Designing a minibinder against a pentatricopeptide repeat-containing protein

The target was a pentatricopeptide repeat-containing protein from Paniceae.

Target sequence: MPPSLVVEVLTARPPPPPPLALPFFLWAGRQKGFRHCFPAFHALALLLSTAGLPAAADQLPDLMRAHGKPVSHPQLTLLVRLHTAARRPLRAFHALRRFRHEFDFKPEVHVCNRVLGALAAAGHVEDALKLFDEMSEAETQPMQ

Starting binder sequence: SEFERRLREEIEDFLEFMRYLERVRRRWLREAERAGPGNKEGWKKVKSFGFSMKLLPKLFLRYIKEEIEENEREEEEERRRRRRR

This is the structural model for those sequences.
């Protein structure tokens, strides 16, 4: 089964609702020799975020890993952009920290700066300072 | 043949998944009916589900047809190799 079939379903107009889209994604991931591509991750993450299900979107990297696809920079960048656009800076911060600590993953500087700016703008000063300190220790530059 | 057995299993697994989705669709339809015709967002979601339920079999059948055609090409190529020996 080609990964493009899943992308065609998830990017259809009208798009599938989450109670169809998520079971379909899981079903496809169980198919022998099948691995989800990033366009499928993108379509599903957008679909879940738009439907007000950001917690489900945050779990998609775990589902991708379970189906043999390692976490990636485009995954983190997309999740951070979706959360900040939805005015959820704390979810963006937790996604970034999760990638760094649970997946042993080095976030790109521009992603860190987006989260830092979103935290500060929302008045989450303590979390913004924590991120800034973590970036300095990890050799990630907080300002560019 | 082994190809035919694998293909049949794949089709049966897909049909079982479609039966699951039909149960989900029916539950959503009942919930939308309870909320009444003034719930435009609920009915939009039911309609969207229905469109997806029509799309999935079309794309899956296209994939199955492509697999059958690829297998026919492979069998013809294997027959050509055997005749050259």
């Amino acid at each position: 089964m080609p990964p493009s079939l899943v992308v065609e379903v998830l990017t259809a107009r009208p798009p599938p609702p989450p109670p169809l889209a998520l079971p379909f994604f899981l079903w496809a991931g169980r198919q022998k020799g099948f691995r989800h591509c990033f366009p499928a991750f993108h379509a599903l993450a957008l679909l879940l975020s738009t439907a007000g299900l950001p917690a489900a979107a945050d779990q998609l990297p775990d589902l991708m890993r379970a189906h043999g696809k390692p976490v990636s920079h485009p995954q983190l960048t997309l999740l951070v952009r979706l959360h900040t656009a939805a005015r959820r800076p704390l979810r963006a911060f937790h996604a970034l920290r999760r990638f760094r600590h649970e997946f042993d993953f080095k976030p790109e500087v521009h992603v860190c700066n987006r989260v830092l700016g979103a935290l500060a703008a929302a008045g989450h000063v303590e979390d913004a300072l924590k991120l800034f300190d973590e970036m300095s220790e990890a050799e990630t530059q907080p300002m560019q | 043949s082994e190809f035919e057995r694998r293909l049949r299993e794949e089709i049966e697994d897909f049909l079982e998944f479609m039966r699951y989705l039909e149960r989900v669709r029916r539950r959503w339809l009942r919930e939308a009916e309870r909320a009444g015709p003034g719930n435009k967002e609920g009915w939009k979601k039911v309609k969207s589900f229905g469109f997806s339920m029509k799309l999935l079999p079309k794309l899956f059948l296209r994939y199955i047809k492509e697999e059958i055609e690829e297998n026919e090409r492979e069998e013809e190529e294997e027959r050509r190799r055997r005749r050259r020996r």

Nothing was measured in a laboratory: every structure was predicted, and every effect was judged from the computed interface.

Trial 1. With S48Y+K58R, the binder's engagement with the target was predicted to be severely impaired. In the binder's second helix, Ser48 had donated a hydrogen bond to the backbone of target Pro15, while Lys58 had made no lasting contact. A tyrosine ring may have been too bulky so near the target's backbone, but the variant could not be placed reliably and the two effects could not be separated. The starting binder remained the working design.

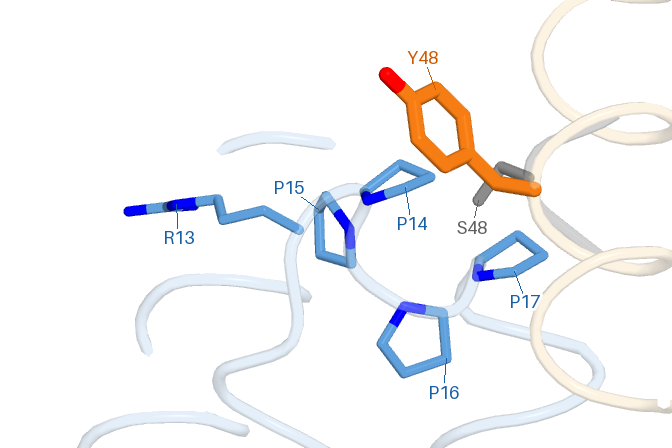
S48Y laid onto the earlier design's pose beside target Arg13 to Pro17, with the old side chain in gray, the new one in orange and target residues in blue. These views use one predicted model apiece and draw its polar contacts as dashes; some don't hold up in repeat predictions, and the text doesn't count them.

Trial 2. L56I+K65R in the binder was expected to lower affinity sharply, and the pair was dropped. Binder Leu56, in the second helix, had rested against target Val9 and Phe24, whereas Lys65 had no regular partner on the target. Both mutations were conservative, one keeping a hydrocarbon side chain and the other a positive charge. The old contacts therefore did not explain why no convincing complex emerged.

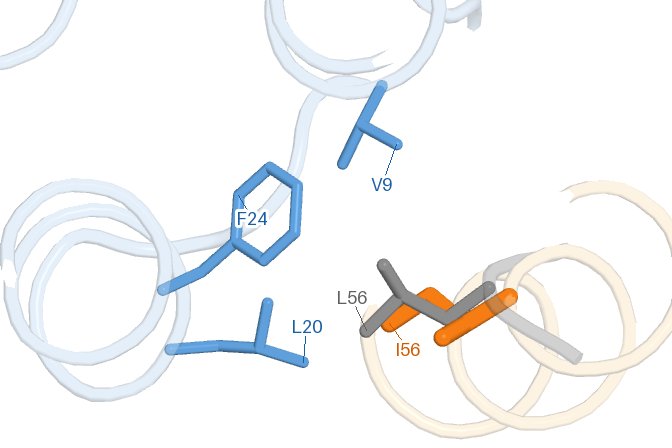
L56I laid onto the earlier design's pose, with target Val9, Leu20 and Phe24.

Trial 3. W28L+E78D greatly weakened predicted binding and was set aside. Trp28, in the binder's first helix, had lain against target Pro17 and Pro19, a common pairing of an aromatic face with proline rings. Binder Glu78 had no persistent contact. Leucine offered less surface, but with the variant's position uncertain, the loss could not be assigned to the missing ring.

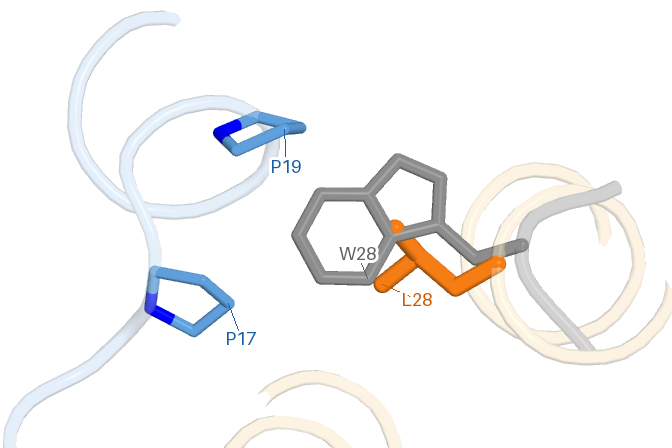
W28L superimposed on the earlier design's pose, near target Pro17 and Pro19.

Trial 4. If the binder took on S48V+L55F, its engagement was expected to suffer badly. Valine lacked the hydroxyl through which binder Ser48 had bonded to the backbone of target Pro15. Phenylalanine added bulk where binder Leu55 had only grazed target Glu8, Val9 and Ala12. Either change might have disturbed the fit, and no dependable structure showed which. Neither was kept.

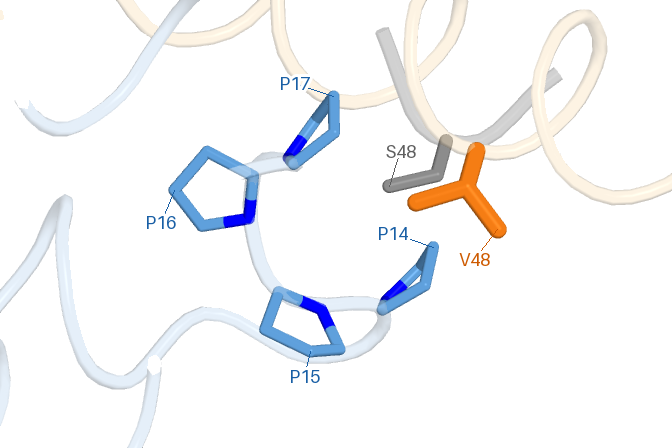
S48V beside target Pro14, Pro15, Pro16 and Pro17.

Trial 5. F51M+M53L in the second helix was expected to reduce affinity a great deal, so the working design stood. Binder Phe51 had leaned on target Pro14, and binder Met53 had brushed target Leu20. The variant found no well-defined position on the target. Flexible methionine may have been a poor substitute for a flat ring against proline, although the mutation at position 53 could also have contributed.

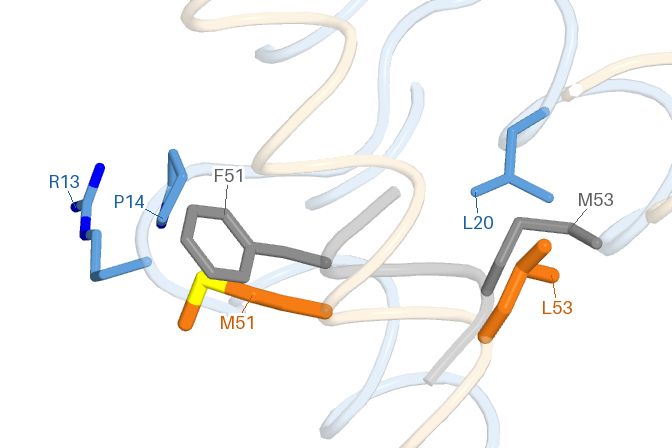
F51M+M53L with target Arg13, Pro14 and Leu20.

Trial 6. F17Y+L59V severely weakened modelled binding and was discarded, leaving no trustworthy new contacts to inspect. In the binder's first helix, Phe17 had nestled against target Pro23, Phe24 and Trp27, and in the second, Leu59 had met target Leu5 and Glu8. Tyrosine brought a hydroxyl toward a hydrophobic patch, while valine shortened a packing side chain. Both were plausible costs.

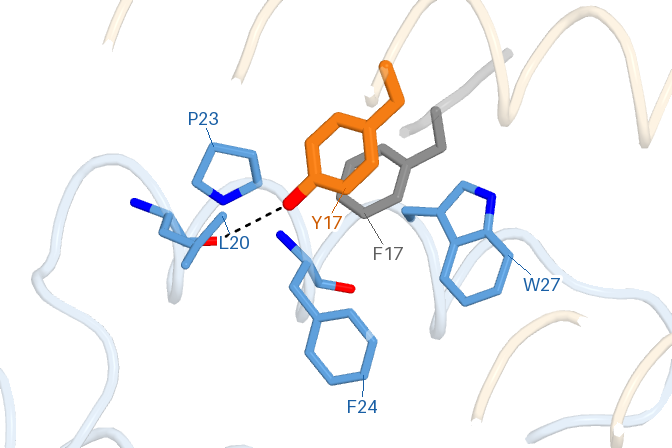
F17Y among target Leu20, Pro23, Phe24 and Trp27.

Trial 7. With Y20I+L59F, engagement was predicted to be much poorer, and the binder's placement became uncertain. Isoleucine removed the ring that binder Tyr20 had set against target Pro23, and phenylalanine enlarged the residue facing target Leu5 and Glu8. Together with trial 6, this suggested that binder position 59 suited leucine's size, though each test included a second mutation. The pair was not retained.

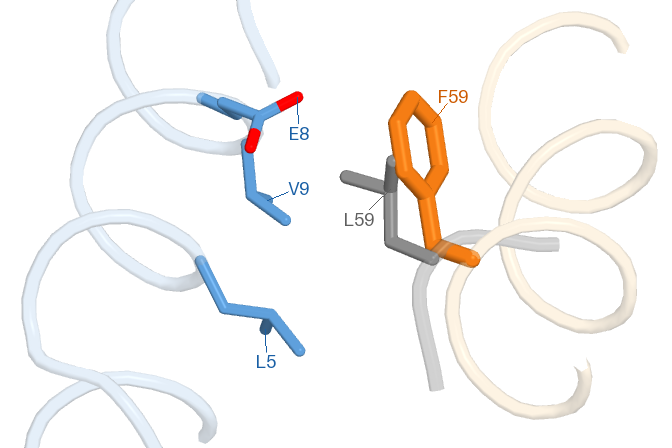
L59F laid onto the earlier design's pose, with target Leu5, Glu8 and Val9.

Trial 8. F17Y+L55M in the binder was expected to lower affinity steeply and was also dropped. No reliable complex was obtained. Methionine was a mild replacement for binder Leu55, which had only skimmed target Glu8, Val9 and Ala12. Suspicion thus fell on F17Y, now part of two large losses: burying a hydroxyl against target Pro23, Phe24 and Trp27 could cost it hydrogen bonds to water without replacing them.

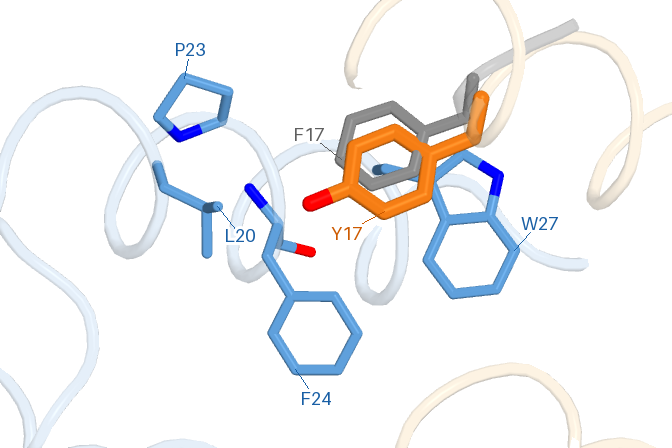
F17Y facing target Leu20, Pro23, Phe24 and Trp27.

Trial 9. F49P+L55R weakened computed binding drastically and was rejected. Binder Phe49 had covered target Pro17 and Leu20. Proline removed that ring and, lacking a backbone amide hydrogen, may have distorted the second helix. Arginine at binder position 55 could in principle have paired with target Glu8, but the prediction gave no settled arrangement in which to check.

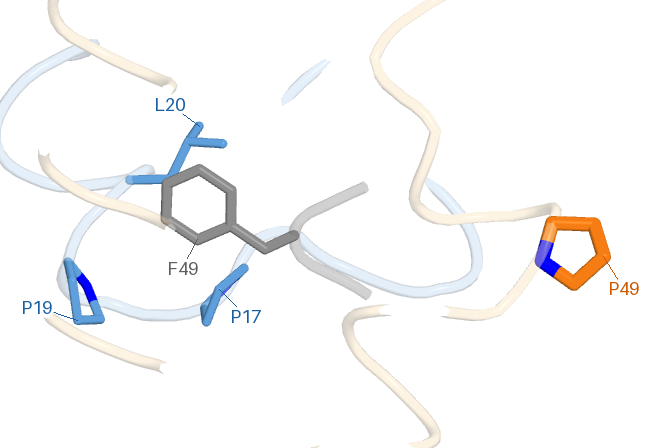
F49P superimposed on the earlier design's pose, near target Pro17, Pro19 and Leu20.

Trial 10. If the binder took on F51Y+R62H, its engagement was expected to be greatly impaired, with no clear way of docking. Tyrosine kept the ring that binder Phe51 had presented to target Pro14. Histidine, shorter than arginine and mostly uncharged, was unlikely to maintain the salt bridge from binder position 62 to target Glu8, which made it the likelier cause. The working design was unchanged.

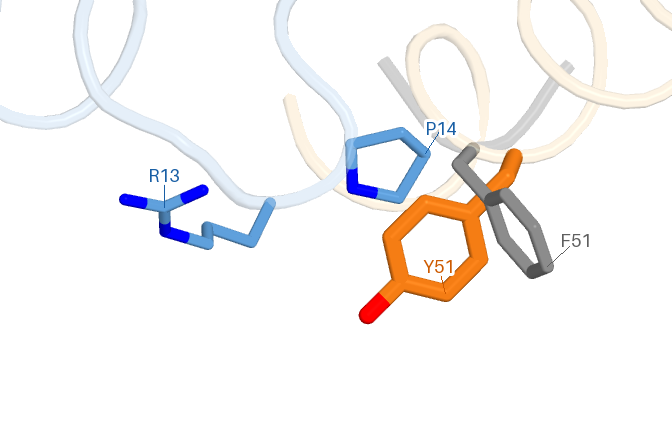
F51Y next to target Arg13 and Pro14.

Trial 11. R8L+W28A improved predicted binding, and this variant became the working design. Binder position 8 had no lasting target contact as either arginine or leucine, and Ala28 gave up tryptophan's contacts with target Pro17 and Pro19. The contacts did not explain the gain. Alanine's strong preference for helices may have helped the first helix, but neither mutation was tested alone. Despite trial 3, the large ring was dispensable in this combination.

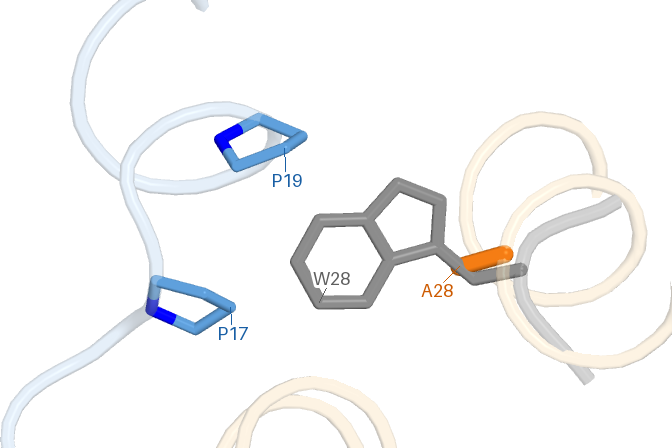
W28A with target Pro17 and Pro19.

Trial 12. L56I+E76G in the binder was expected to raise affinity, and both mutations joined R8L+W28A in the working design. Binder Ile56 touched target Val9 and Phe24 just as leucine had, while binder position 76 made no regular contact before or after, so the gain had no evident structural cause. L56I had been part of a large loss in trial 2. Its partner mutation or the surrounding sequence presumably made the difference, a reason not to dismiss a mutation after one paired test.

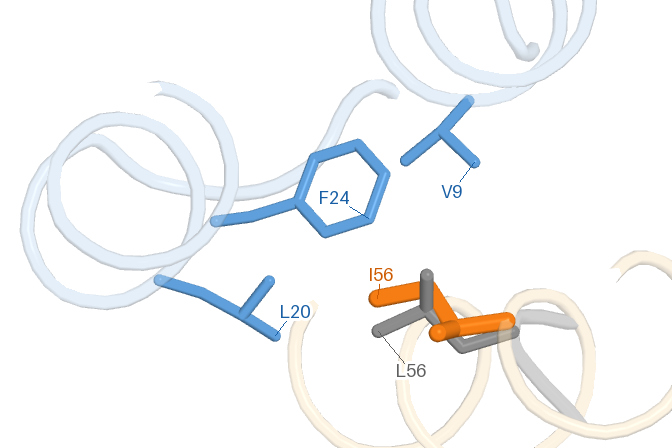
L56I beside target Val9, Leu20 and Phe24.

Trial 13. With F51L+S52L, engagement was predicted to be far weaker, and the binder sat differently on the target. Binder residue 51 left target Pro14 and only grazed target Trp27. Binder residue 52 exchanged target Pro16 and Leu20 for target Leu5, Phe24 and Trp27. Leucine may have been too large for the space serine had occupied, and losing the neighbouring ring may have eased the shift. The pair was not carried forward.

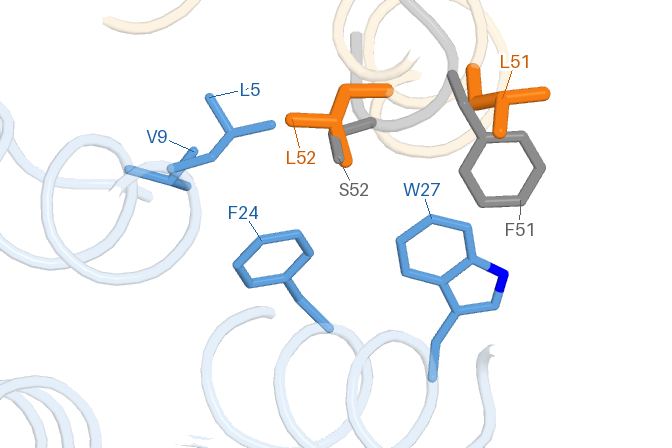
F51L+S52L, with the earlier binder laid onto the variant's pose, near target Leu5, Val9, Phe24 and Trp27.

Trial 14. L59A+F60A in the second helix was expected to cut affinity severely and was discarded. In the working design, Leu59 lay against target Leu5 and Glu8, and Phe60 against target Trp27. Trimming both to methyl groups removed much hydrophobic surface, probably the reason the variant could not be positioned with any certainty. The share due to each residue remained unknown.

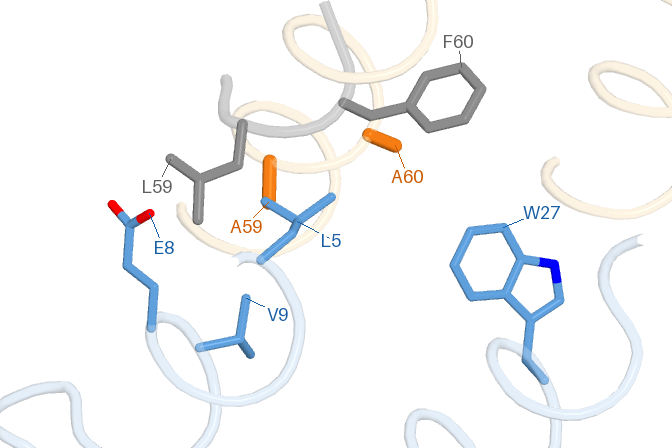
L59A+F60A with target Leu5, Glu8, Val9 and Trp27.

Trial 15. V24Q+K45L had essentially no effect on modelled binding and was not adopted. Polar Gln24 in the binder lost valine's contact with target Pro19, but binder Leu45 reached that proline while keeping lysine's contact with target Pro17. Elsewhere, binder Phe51 picked up target Arg13, and binder Ser48 lost the contact it had in the working design with target Pro14. Gains and losses along this proline-rich stretch appeared to cancel.

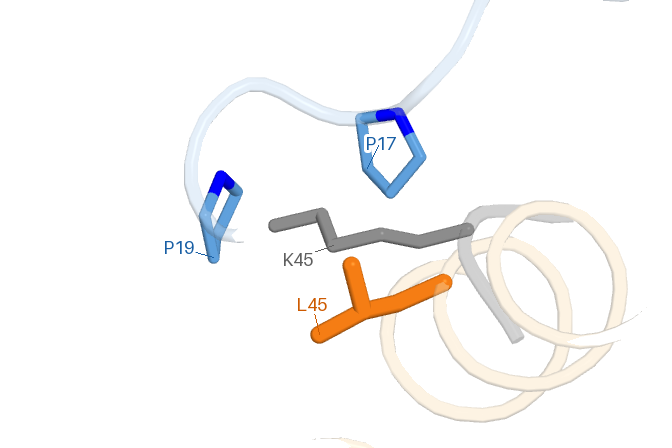
K45L near target Pro17 and Pro19.

Trial 16. If the binder took on E78D+R81G, its engagement was expected to be preserved. Both positions lay toward the far end of the second helix and had no sustained contact with the target in either version, which fitted the neutral result. The working design was kept. Tolerance of E78D here hinted that W28L had caused the loss in trial 3, although the surrounding sequence differed.

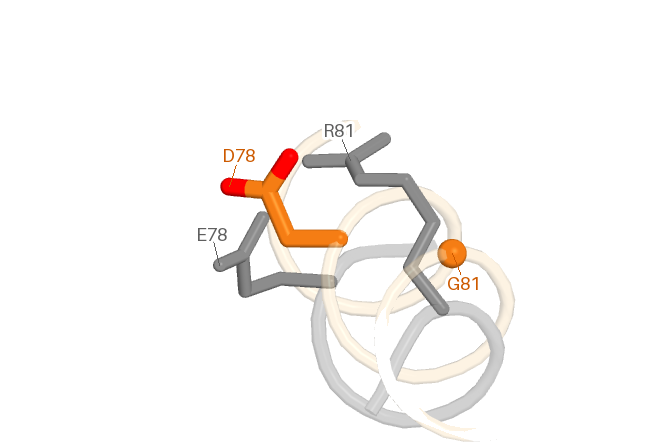
E78D+R81G, with no target residue near enough to be drawn.

Trial 17. F14Y+I56V in the binder was expected to lower affinity greatly, and neither mutation was kept. Tyrosine added a hydroxyl where Phe14, in the binder's first helix, had met target Trp27. Valine took one carbon from binder Ile56, which had reached target Val9 and Phe24. Added polarity or looser packing could have been responsible, but the modelled complex was too uncertain to tell.

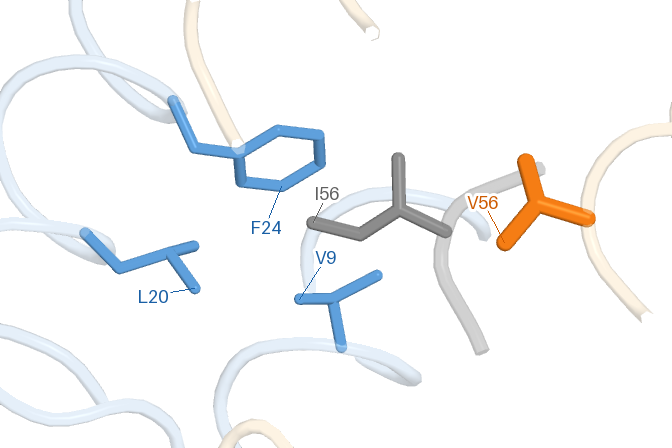
I56V laid onto the earlier design's pose, with target Val9, Leu20 and Phe24.

Trial 18. F14Y+R62W sharply weakened predicted binding, gave no credible docking arrangement and was dropped. Besides repeating the added hydroxyl near target Trp27, it removed the positive charge that binder Arg62 had offered target Glu8. F14Y and the replacement of Arg62 had each now accompanied two large losses, making both suspect without isolating either.

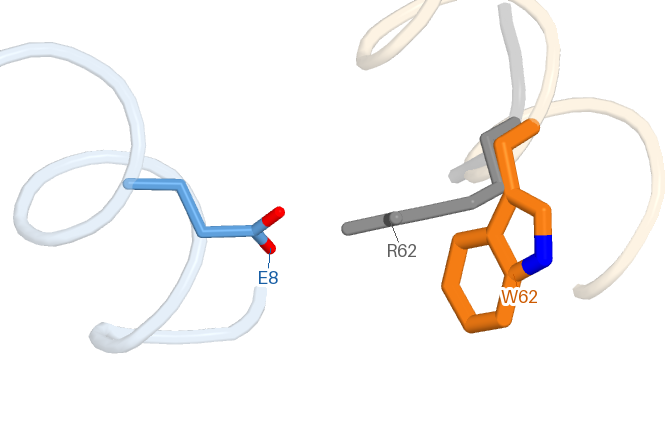
R62W superimposed on the earlier design's pose, beside target Glu8.

Trial 19. With K45L+F51Y, engagement was predicted to stay about the same, and the working design was retained. Binder Leu45 kept the contact with target Pro17, and binder Tyr51 held target Pro14 while adding target Ala12. As in trial 15, binder Ser48 lost touch with target Pro14. Position 51 thus seemed to accept either aromatic ring, supporting the inference that R62H had been the costly mutation in trial 10.

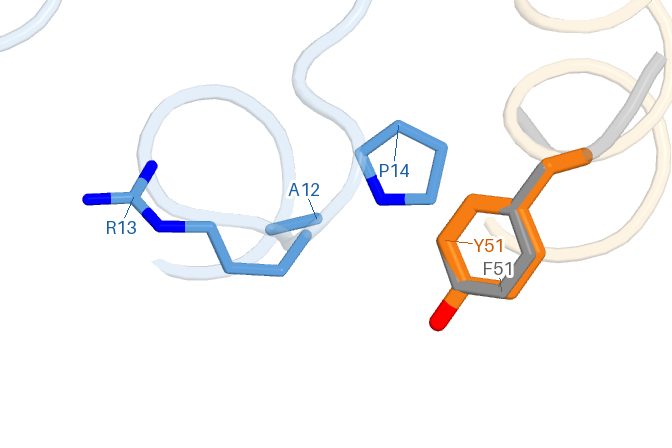
F51Y with target Ala12, Arg13 and Pro14.

The best design overall came from trial 12. It carried R8L+W28A+L56I+E76G, had a confidently modelled interface and was predicted to bind far better than the starting binder.

Final binder sequence: SEFERRLLEEIEDFLEFMRYLERVRRRALREAERAGPGNKEGWKKVKSFGFSMKLIPKLFLRYIKEEIEENEREEGEERRRRRRR

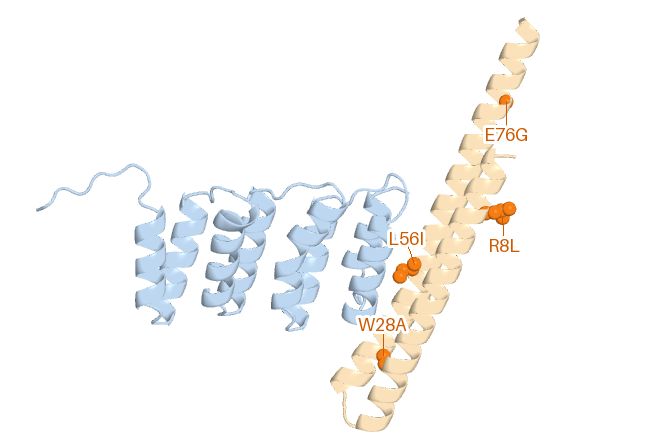
The whole final complex, with the target in pale blue, the binder in pale orange and the side chains changed by R8L+W28A+L56I+E76G as orange spheres.

The predictions favored a largely hydrophobic face spread over two helices, although paired mutations left the preference at any single position an inference. Binder Phe14, Phe17 and Phe60 gathered around target Trp27, with Phe17 also reaching target Pro23 and Phe24, and binder Tyr20 resting on target Pro23. Medium-sized aliphatic side chains suited binder position 21 (leucine, against target Leu20), position 56 (isoleucine, against target Val9 and Phe24) and position 59 (leucine, against target Leu5 and Glu8).

Along the target's proline-rich stretch, the favored binder had aromatic rings at positions 49 and 51 and small serines at 48 and 52. Binder position 45 accepted lysine or leucine, and alanine sufficed at 28 alongside R8L. Polar contacts completed the interface: binder Arg62 formed a salt bridge with target Glu8, binder Asp13 hydrogen-bonded to target Trp27 and Gln31, and binder Tyr63 to the backbone of target Met1.

The predictions disfavored binders that added hydroxyls at 14 or 17, enlarged 48 or 52, put proline at 49, gave up the rings at 20, 51 or 60, resized Leu59 or lost the positive charge at 62.